User: What surface does this nanobody cover on its target, a thioredoxin domain-containing protein from Batrachochytrium dendrobatidis?

Target: MVTPGTTIEAGDDLDAILRQAHHIPVIVDFYADWCGPCRILGPVLEKLVSANGKCILVKVNIDEAQEVSSRYQIASLPTVAAFRDGVLVDSFLGSRDPTFIKEFIEKISK

Starting nanobody: QVQLVESGGGLVQAEGSLRLSCLVSGDLSNVLAMGWYRQAPGKQREFVARIAVDDIIVYADSVRGRFTISKDNSKKTLYLQMGSLQPEDTAVYYCRLLRRRIYWGQGTQVTVSS

Structure prediction before any mutation:
């Protein structure tokens, strides 16, 4: 069972989470430990998703999730993708300021 | 909080079989998936098999048809039945569990001799 406003570290388990989220939007942060901007983005995403309370943040370390990263064609980091009912509905690349991220989360949560 | 202990590894001849077990203890609420990964010397850890909480199973292409993942909830144990083993299957095999985060076992060595 998945809980809105929480963060899950998923690896290759992303599809399992997408199936369990039924109607709850899922925001996925594809990152790596060596990625400097990812280290800035991750905590901001986690805080803003928690404050929003209507969607789930899933973190995917591409070095530990090569099958998922290849299937979604992750070519640059960080990549943030949003899913609703298992379907990709929006995404952005790179670290962004908190106002942009908050608006992204609010749009997905409608 | 969650502990995973693998067993059942060992030395086996090519075309042989092994069954790995992973005993799970601790807080098992909201487990979303369990699975097996492996790491050969000098290589990255790679996915082998996963069973999700909704019982959907996925296998890596390299093991499909030869390996079977299963679980016994009453024994809190995840299994990997490995058949038709080849030298390329030689690796340390890790049990993995997803709750809010990923938990790993210590690994069990599987060595397949020709």
């Amino acid at each position: 069972m998945v809980t809105p406003g929480t963060t899950i570290e998923a690896g290759d388990d992303l599809d399992a989470i997408l199936r369990q989220a039924h109607h709850i939007p899922v925001i996925v942060d594809f990152y790596a430990d060596w990625c400097g901007p990812c280290r800035i983005l991750g905590p901001v995403l986690e805080k803003l998703v928690s404050a929003n309370g209507k969607c789930i943040l899933v973190k995917v370390n591409i070095d530990e999730a090569q099958e998922v990263s290849s299937r979604y064609q992750i070519a640059s980091l960080p990549t943030v993708a949003a899913f609703r009912d298992g379907v990709l509905v929006d995404s952005f690349l790179g670290s962004r300021d908190p106002t942009f991220i908050k608006e992204f989360i609010e749009k997905i949560s409608k | 909080q969650v502990q995973l202990v693998e067993s059942g590894g060992g030395l086996v001849q090519a075309e042989g079989s092994l069954r790995l077990s992973c005993l799970v203890s601790g807080d098992l609420s909201n487990v979303l998936a369990m699975g097996w990964y492996r790491q050969a010397p000098g290589k990255q850890r790679e996915f082998v098999a996963r069973i999700a909480v909704d019982d959907i199973i996925v296998y890596a292409d390299s093991v499909r048809g030869r390996f079977t993942i299963s679980k016994d909830n009453s024994k809190k144990t995840l299994y990997l039945q490995m058949g038709s083993l080849q030298p390329e299957d030689t690796a340390v095999y890790y049990c993995r569990l997803l709750r809010r985060r990923i938990y790993w076992g210590q690994g069990t060595q599987v060595t397949v001799s020709s």

Reply: Mainly a patch near the target's N-terminus: a strand carrying I8 and E9, a loop with A10 and the acidic pair D12 and D13, and a helix bearing I17, R19 and Q20. The binder's CDR3 meets the strand and loop, CDR2 reaches the loop and helix, and CDR1 touches target V2, I8 and D13. Numbering runs sequentially along each chain, without an antibody scheme. All structures and effects on binding here are computed predictions, not measurements.

User: What do the binder edits L32Y and A52Y do together?

Reply: This design is disfavored by the calculation, so the start remains the running best. In CDR1, L32 rests against target V2 and I8, while A52 in CDR2 only grazes target A16 and R19. Two bulky tyrosines may crowd the interface, but the variant has no reliable placement, and neither edit can be singled out.

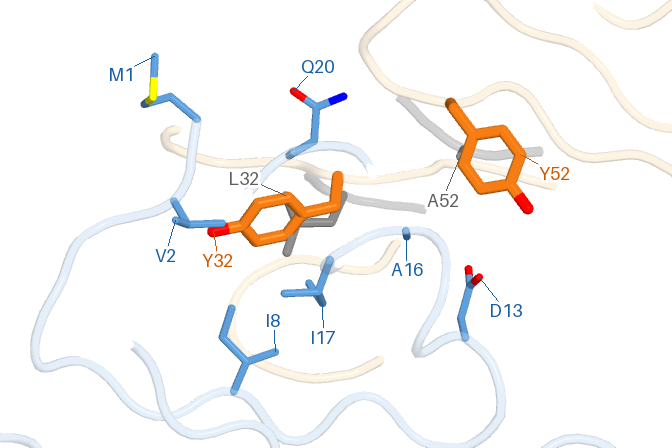
L32Y and A52Y, with old side chains in gray, new ones in orange, and target residues including V2, I8 and A16 in blue. Dashes in these pictures mark polar contacts in a single prediction; the text goes by what most predictions agree on, which may be fewer bonds.

User: How about R50F with L98W?

Reply: The calculation strongly disfavors the pair. R50 in CDR2 forms a salt bridge with target D13, and L98 in CDR3 nestles among target I8, A10, D13 and I17. Lost charge or excess bulk could be responsible, though the new binding geometry is uncertain.

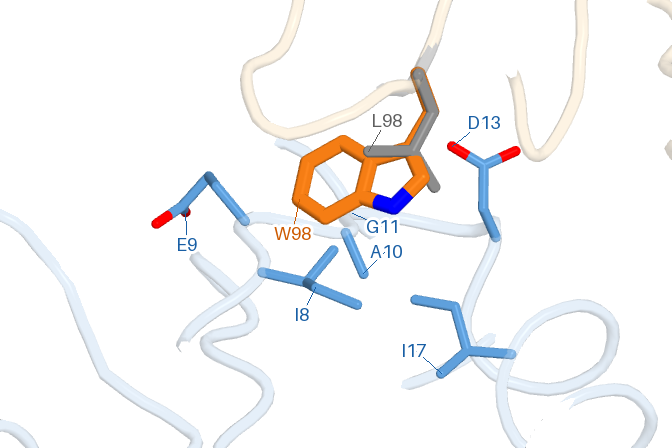
L98W overlaid on the earlier pose, near target I8, A10, D13 and I17.

User: And R99N with I102F, both in CDR3?

Reply: They are strongly disfavored. Binder R99 hardly reaches target I8, whereas I102 lies against target E9 and A10. A rigid ring might fit poorly there, but the edits come together and yield no dependable pose.

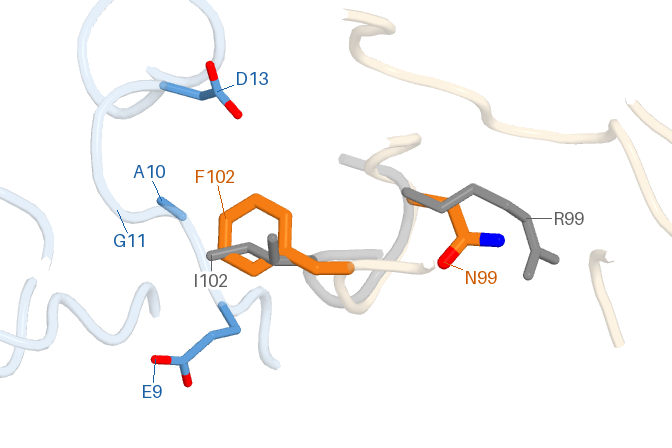
I102F and R99N with target E9, A10, G11 and D13.

User: What happens with R96K and R100G in the same loop?

Reply: This design is also heavily disfavored. Binder R96 makes a salt bridge to target D13 and a hydrogen bond to the A10 backbone, while binder R100 pairs backbone to backbone with target E9. Lysine keeps the charge but may not reproduce arginine's spread of hydrogen bonds. The new contacts are unresolved.

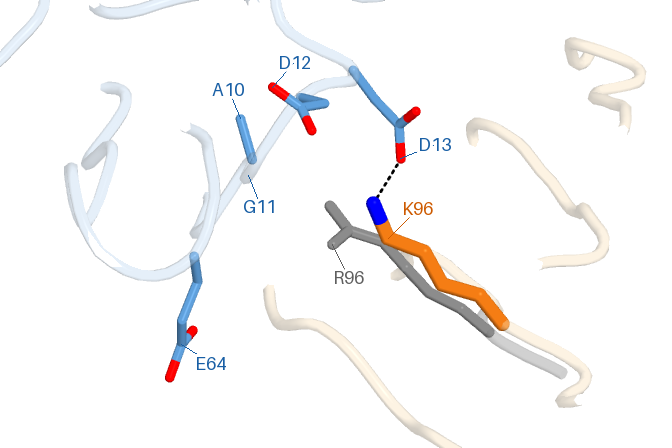
R96K beside target A10, D12 and D13.

User: What does R99F do alone?

Reply: The calculation disfavors it. The arginine's marginal contact with target I8 does not explain this, and the variant cannot be placed with confidence.

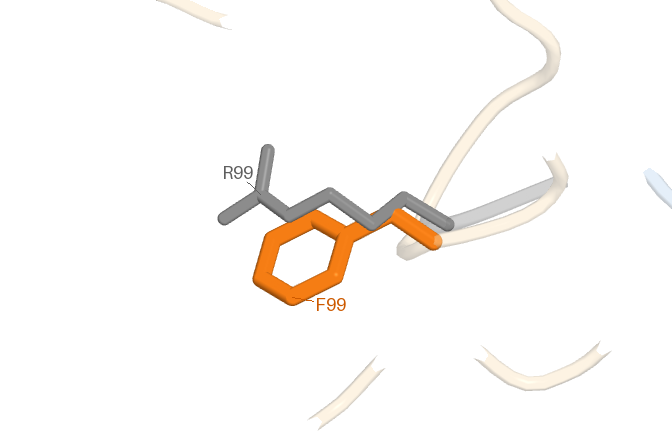
R99F, with no target residue close enough to be drawn.

User: And R100G by itself?

Reply: It is strongly disfavored, with no trustworthy pose. Glycine could in principle keep the backbone hydrogen bond to target E9, so that contact alone gives no explanation. Added flexibility may unsettle CDR3 in this particular sequence.

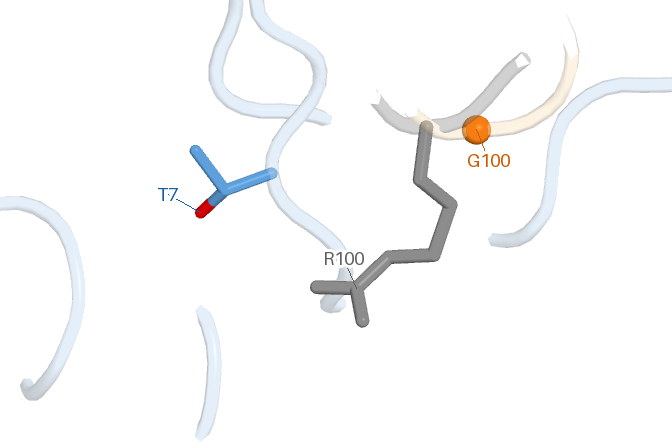
R100G near target T7.

User: How does L98N fare?

Reply: It is disfavored relative to the running best. Leucine offers a nonpolar surface to target I8, A10 and I17. The polar asparagine may fail to make up for that packing in this setting, although its own contacts remain uncertain.

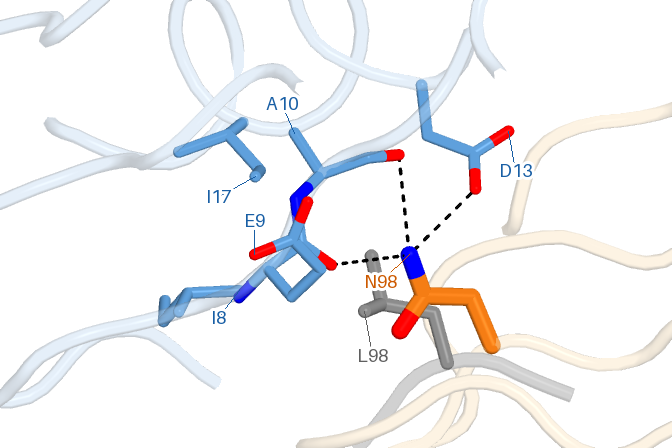
L98N among target I8, E9, A10, D13 and I17.

User: What about A33K in CDR1?

Reply: The calculation disfavors it by a wide margin. The small alanine sits directly against target D13. Lysine would complement that charge, but may be too long for the space; there is no reliable pose to check.

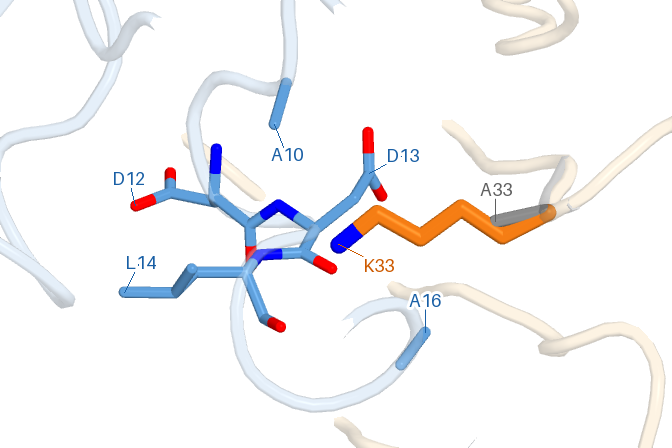
A33K superimposed on the earlier pose, with target D12, D13 and A16.

User: What comes of I56L in CDR2?

Reply: This edit is disfavored. Both side chains lean on target R19, so the contacts do not account for the difference. Moving the branch point may make the fit less snug.

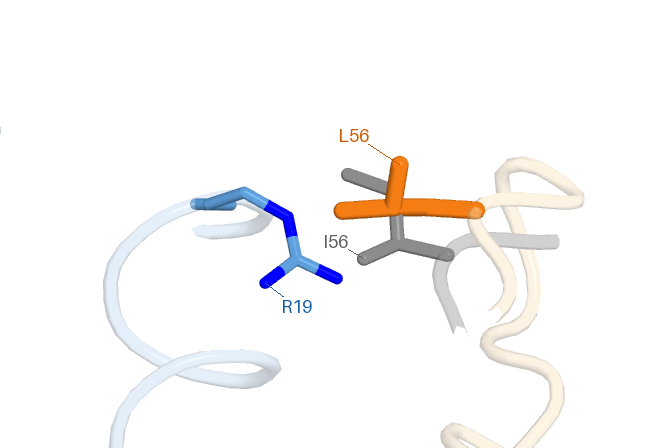
I56L next to target R19.

User: And R50M?

Reply: It is strongly disfavored by the calculation. Methionine is long but neutral, so it cannot keep the salt bridge to target D13. Its placement is unclear, but this result and the design containing R50F both fit a need for positive charge beside the acidic loop.

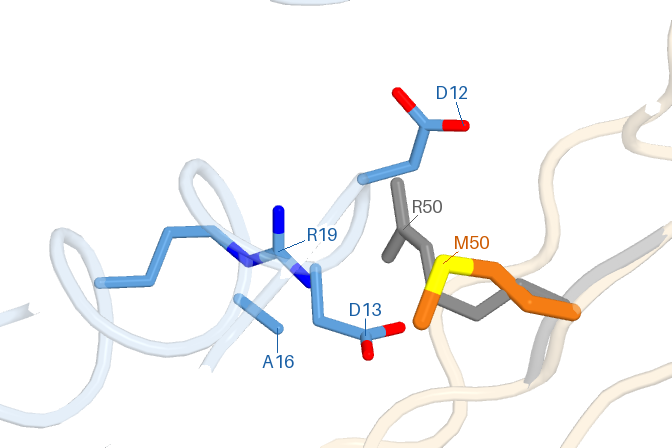
R50M laid over the earlier pose, with target D12, D13, A16 and R19.

User: What does L98V give?

Reply: A strongly disfavored design, again without a settled pose. Valine is shorter than leucine and branches nearer the backbone, so it may fall short of target I8 and I17. Hydrophobicity alone seems insufficient here.

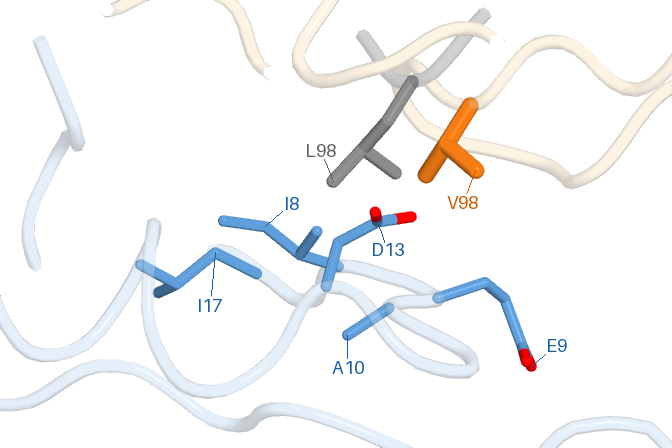
L98V facing target I8, A10, D13 and I17.

User: How about I102G?

Reply: The calculation strongly disfavors it, and the start is still the running best. Glycine removes the side chain that covers target E9 and A10. The resulting geometry is uncertain, but together with the I102F design it suggests that a medium-sized aliphatic group suits this spot.

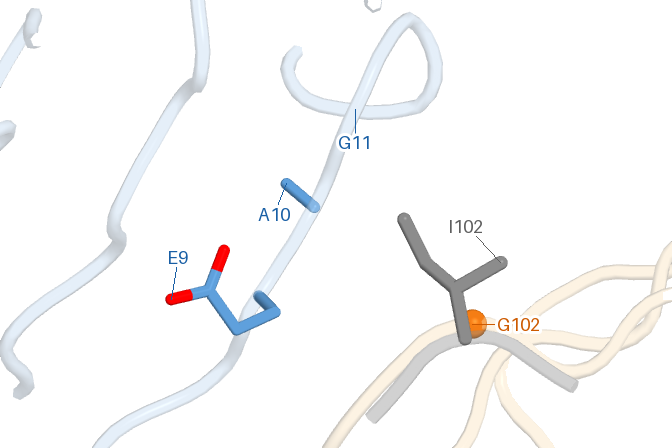
I102G with target E9, A10 and G11.

User: What is the effect of V53G in CDR2?

Reply: It is strongly favored by the calculation and becomes the running best. Valine presses against target Q20, which glycine only brushes. Binder L32 now makes a backbone hydrogen bond with Q20, and both L32 and binder D54 pack against it. Meanwhile, binder A33 loses its contact with target D13, and framework Q44 its hydrogen bond to target Q66. Removing the valine plausibly lets neighboring residues settle around the helix.

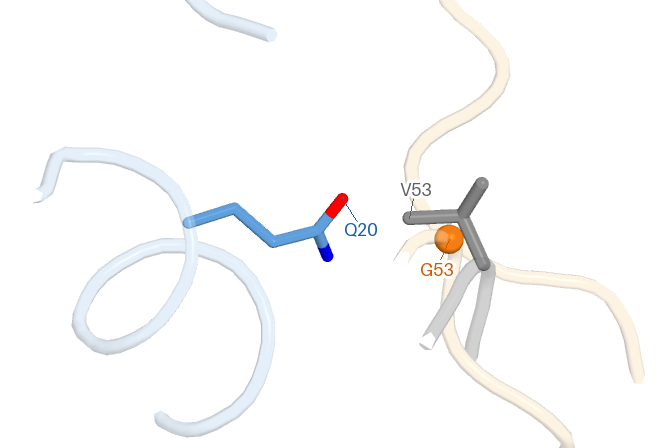
V53G beside target Q20.

User: With V53G carried forward, what does L98N do?

Reply: Now it is favored, and it joins the running best. In place of leucine's packing, asparagine hydrogen-bonds to target D13 and the backbone of E9 and A10. Binder L32 shifts its packing from target Q20 to I17, binder A33 regains target D13, and binder R100 meets target I8, while binder R50 stops packing against D13. The same edit is disfavored in the starting sequence, so V53G may position the binder to make these polar contacts possible.

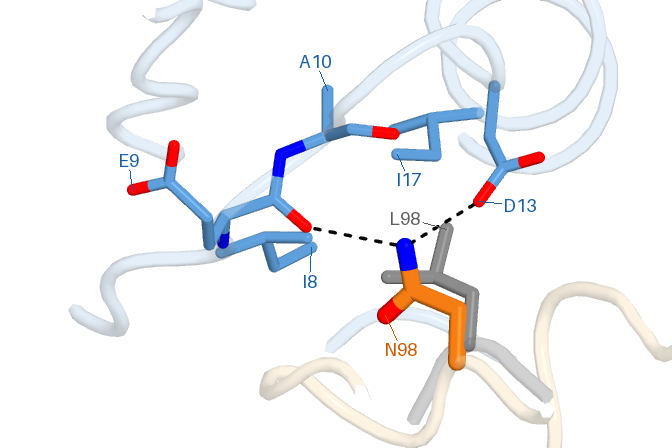
L98N with target E9, A10, D13 and their neighbors.

User: What if R96A and R100M are added?

Reply: That design is heavily disfavored, and neither edit is kept. Alanine cannot form R96's salt bridge with target D13, and methionine replaces a residue touching target I8 and E9. The lost charge pairing is a plausible cause, but it is not isolated, and no convincing pose emerges.

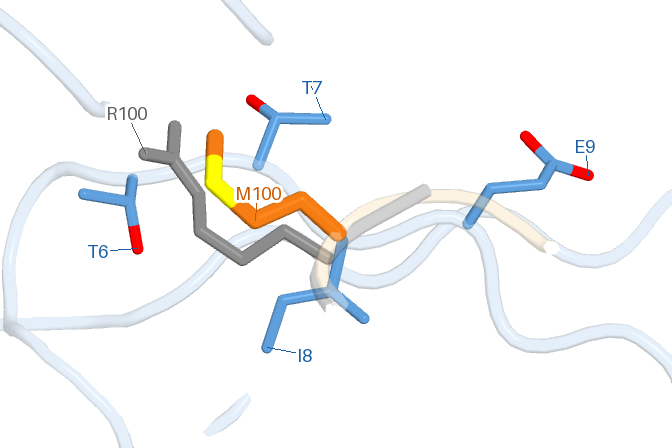
R100M overlaid on the earlier pose, along target T6, T7, I8 and E9.

User: And A33T with R100G?

Reply: The calculation favors this design, making it the running best. Threonine keeps alanine's packing against target D13 and adds a hydrogen bond to it. Glycine gives up the contact with target I8 but retains the backbone bond to E9. Framework Y37 gains packing and a hydrogen bond with target D12, and binder R50 moves its salt bridge from D13 to D12. Better anchoring on the acidic loop may make glycine tolerable here, unlike in the starting sequence, but neither edit can take the credit alone.

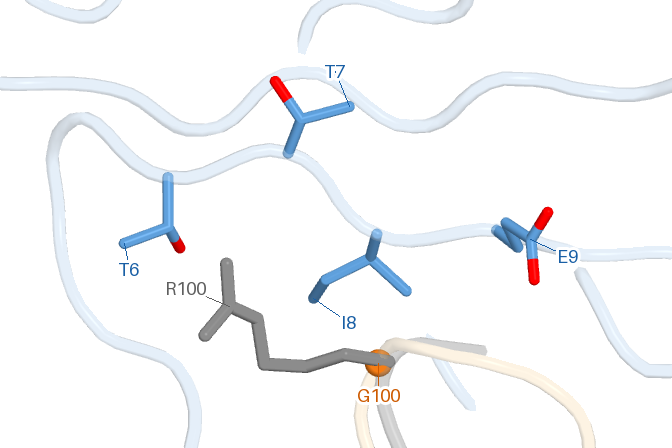
R100G alongside target T6, T7, I8 and E9.

User: Which design is best overall?

Reply: The one carrying A33T, V53G, L98N and R100G, which is strongly favored over the start and has a confidently predicted interface.

Its sequence: QVQLVESGGGLVQAEGSLRLSCLVSGDLSNVLTMGWYRQAPGKQREFVARIAGDDIIVYADSVRGRFTISKDNSKKTLYLQMGSLQPEDTAVYYCRLNRGRIYWGQGTQVTVSS

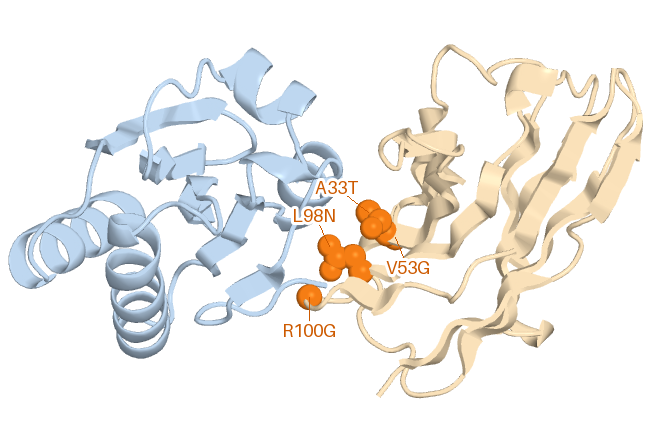
The whole final complex, with the target pale blue, the binder pale orange, and side chains that differ from the start as orange spheres.

User: What does this target want from a binder?

Reply: The predictions favor surrounding its acidic loop with positive charges and compact hydrogen-bonding groups. Binder R96, T33 and N98 engage target D13, while binder R50 and Y37 engage D12. Along the strand, they favor backbone hydrogen bonds to target E9 from binder positions 98, 100 and 102, with aliphatic packing by L32 on target I8 and by I102 on target E9 and A10. At the helix, they favor glycine at binder 53, whose backbone, like that of L32, bonds to target Q20, while binder D54 and I56 hold target R19 through charge and packing.

They disfavor methionine at binder 50, lysine at 33, leucine at 56, valine at 98 and glycine at 102, as well as every design here that replaces R96 or introduces an aromatic ring. Asparagine at 98 and glycine at 100 depend on context: each is disfavored alone, yet belongs to a favored design once other positions have changed.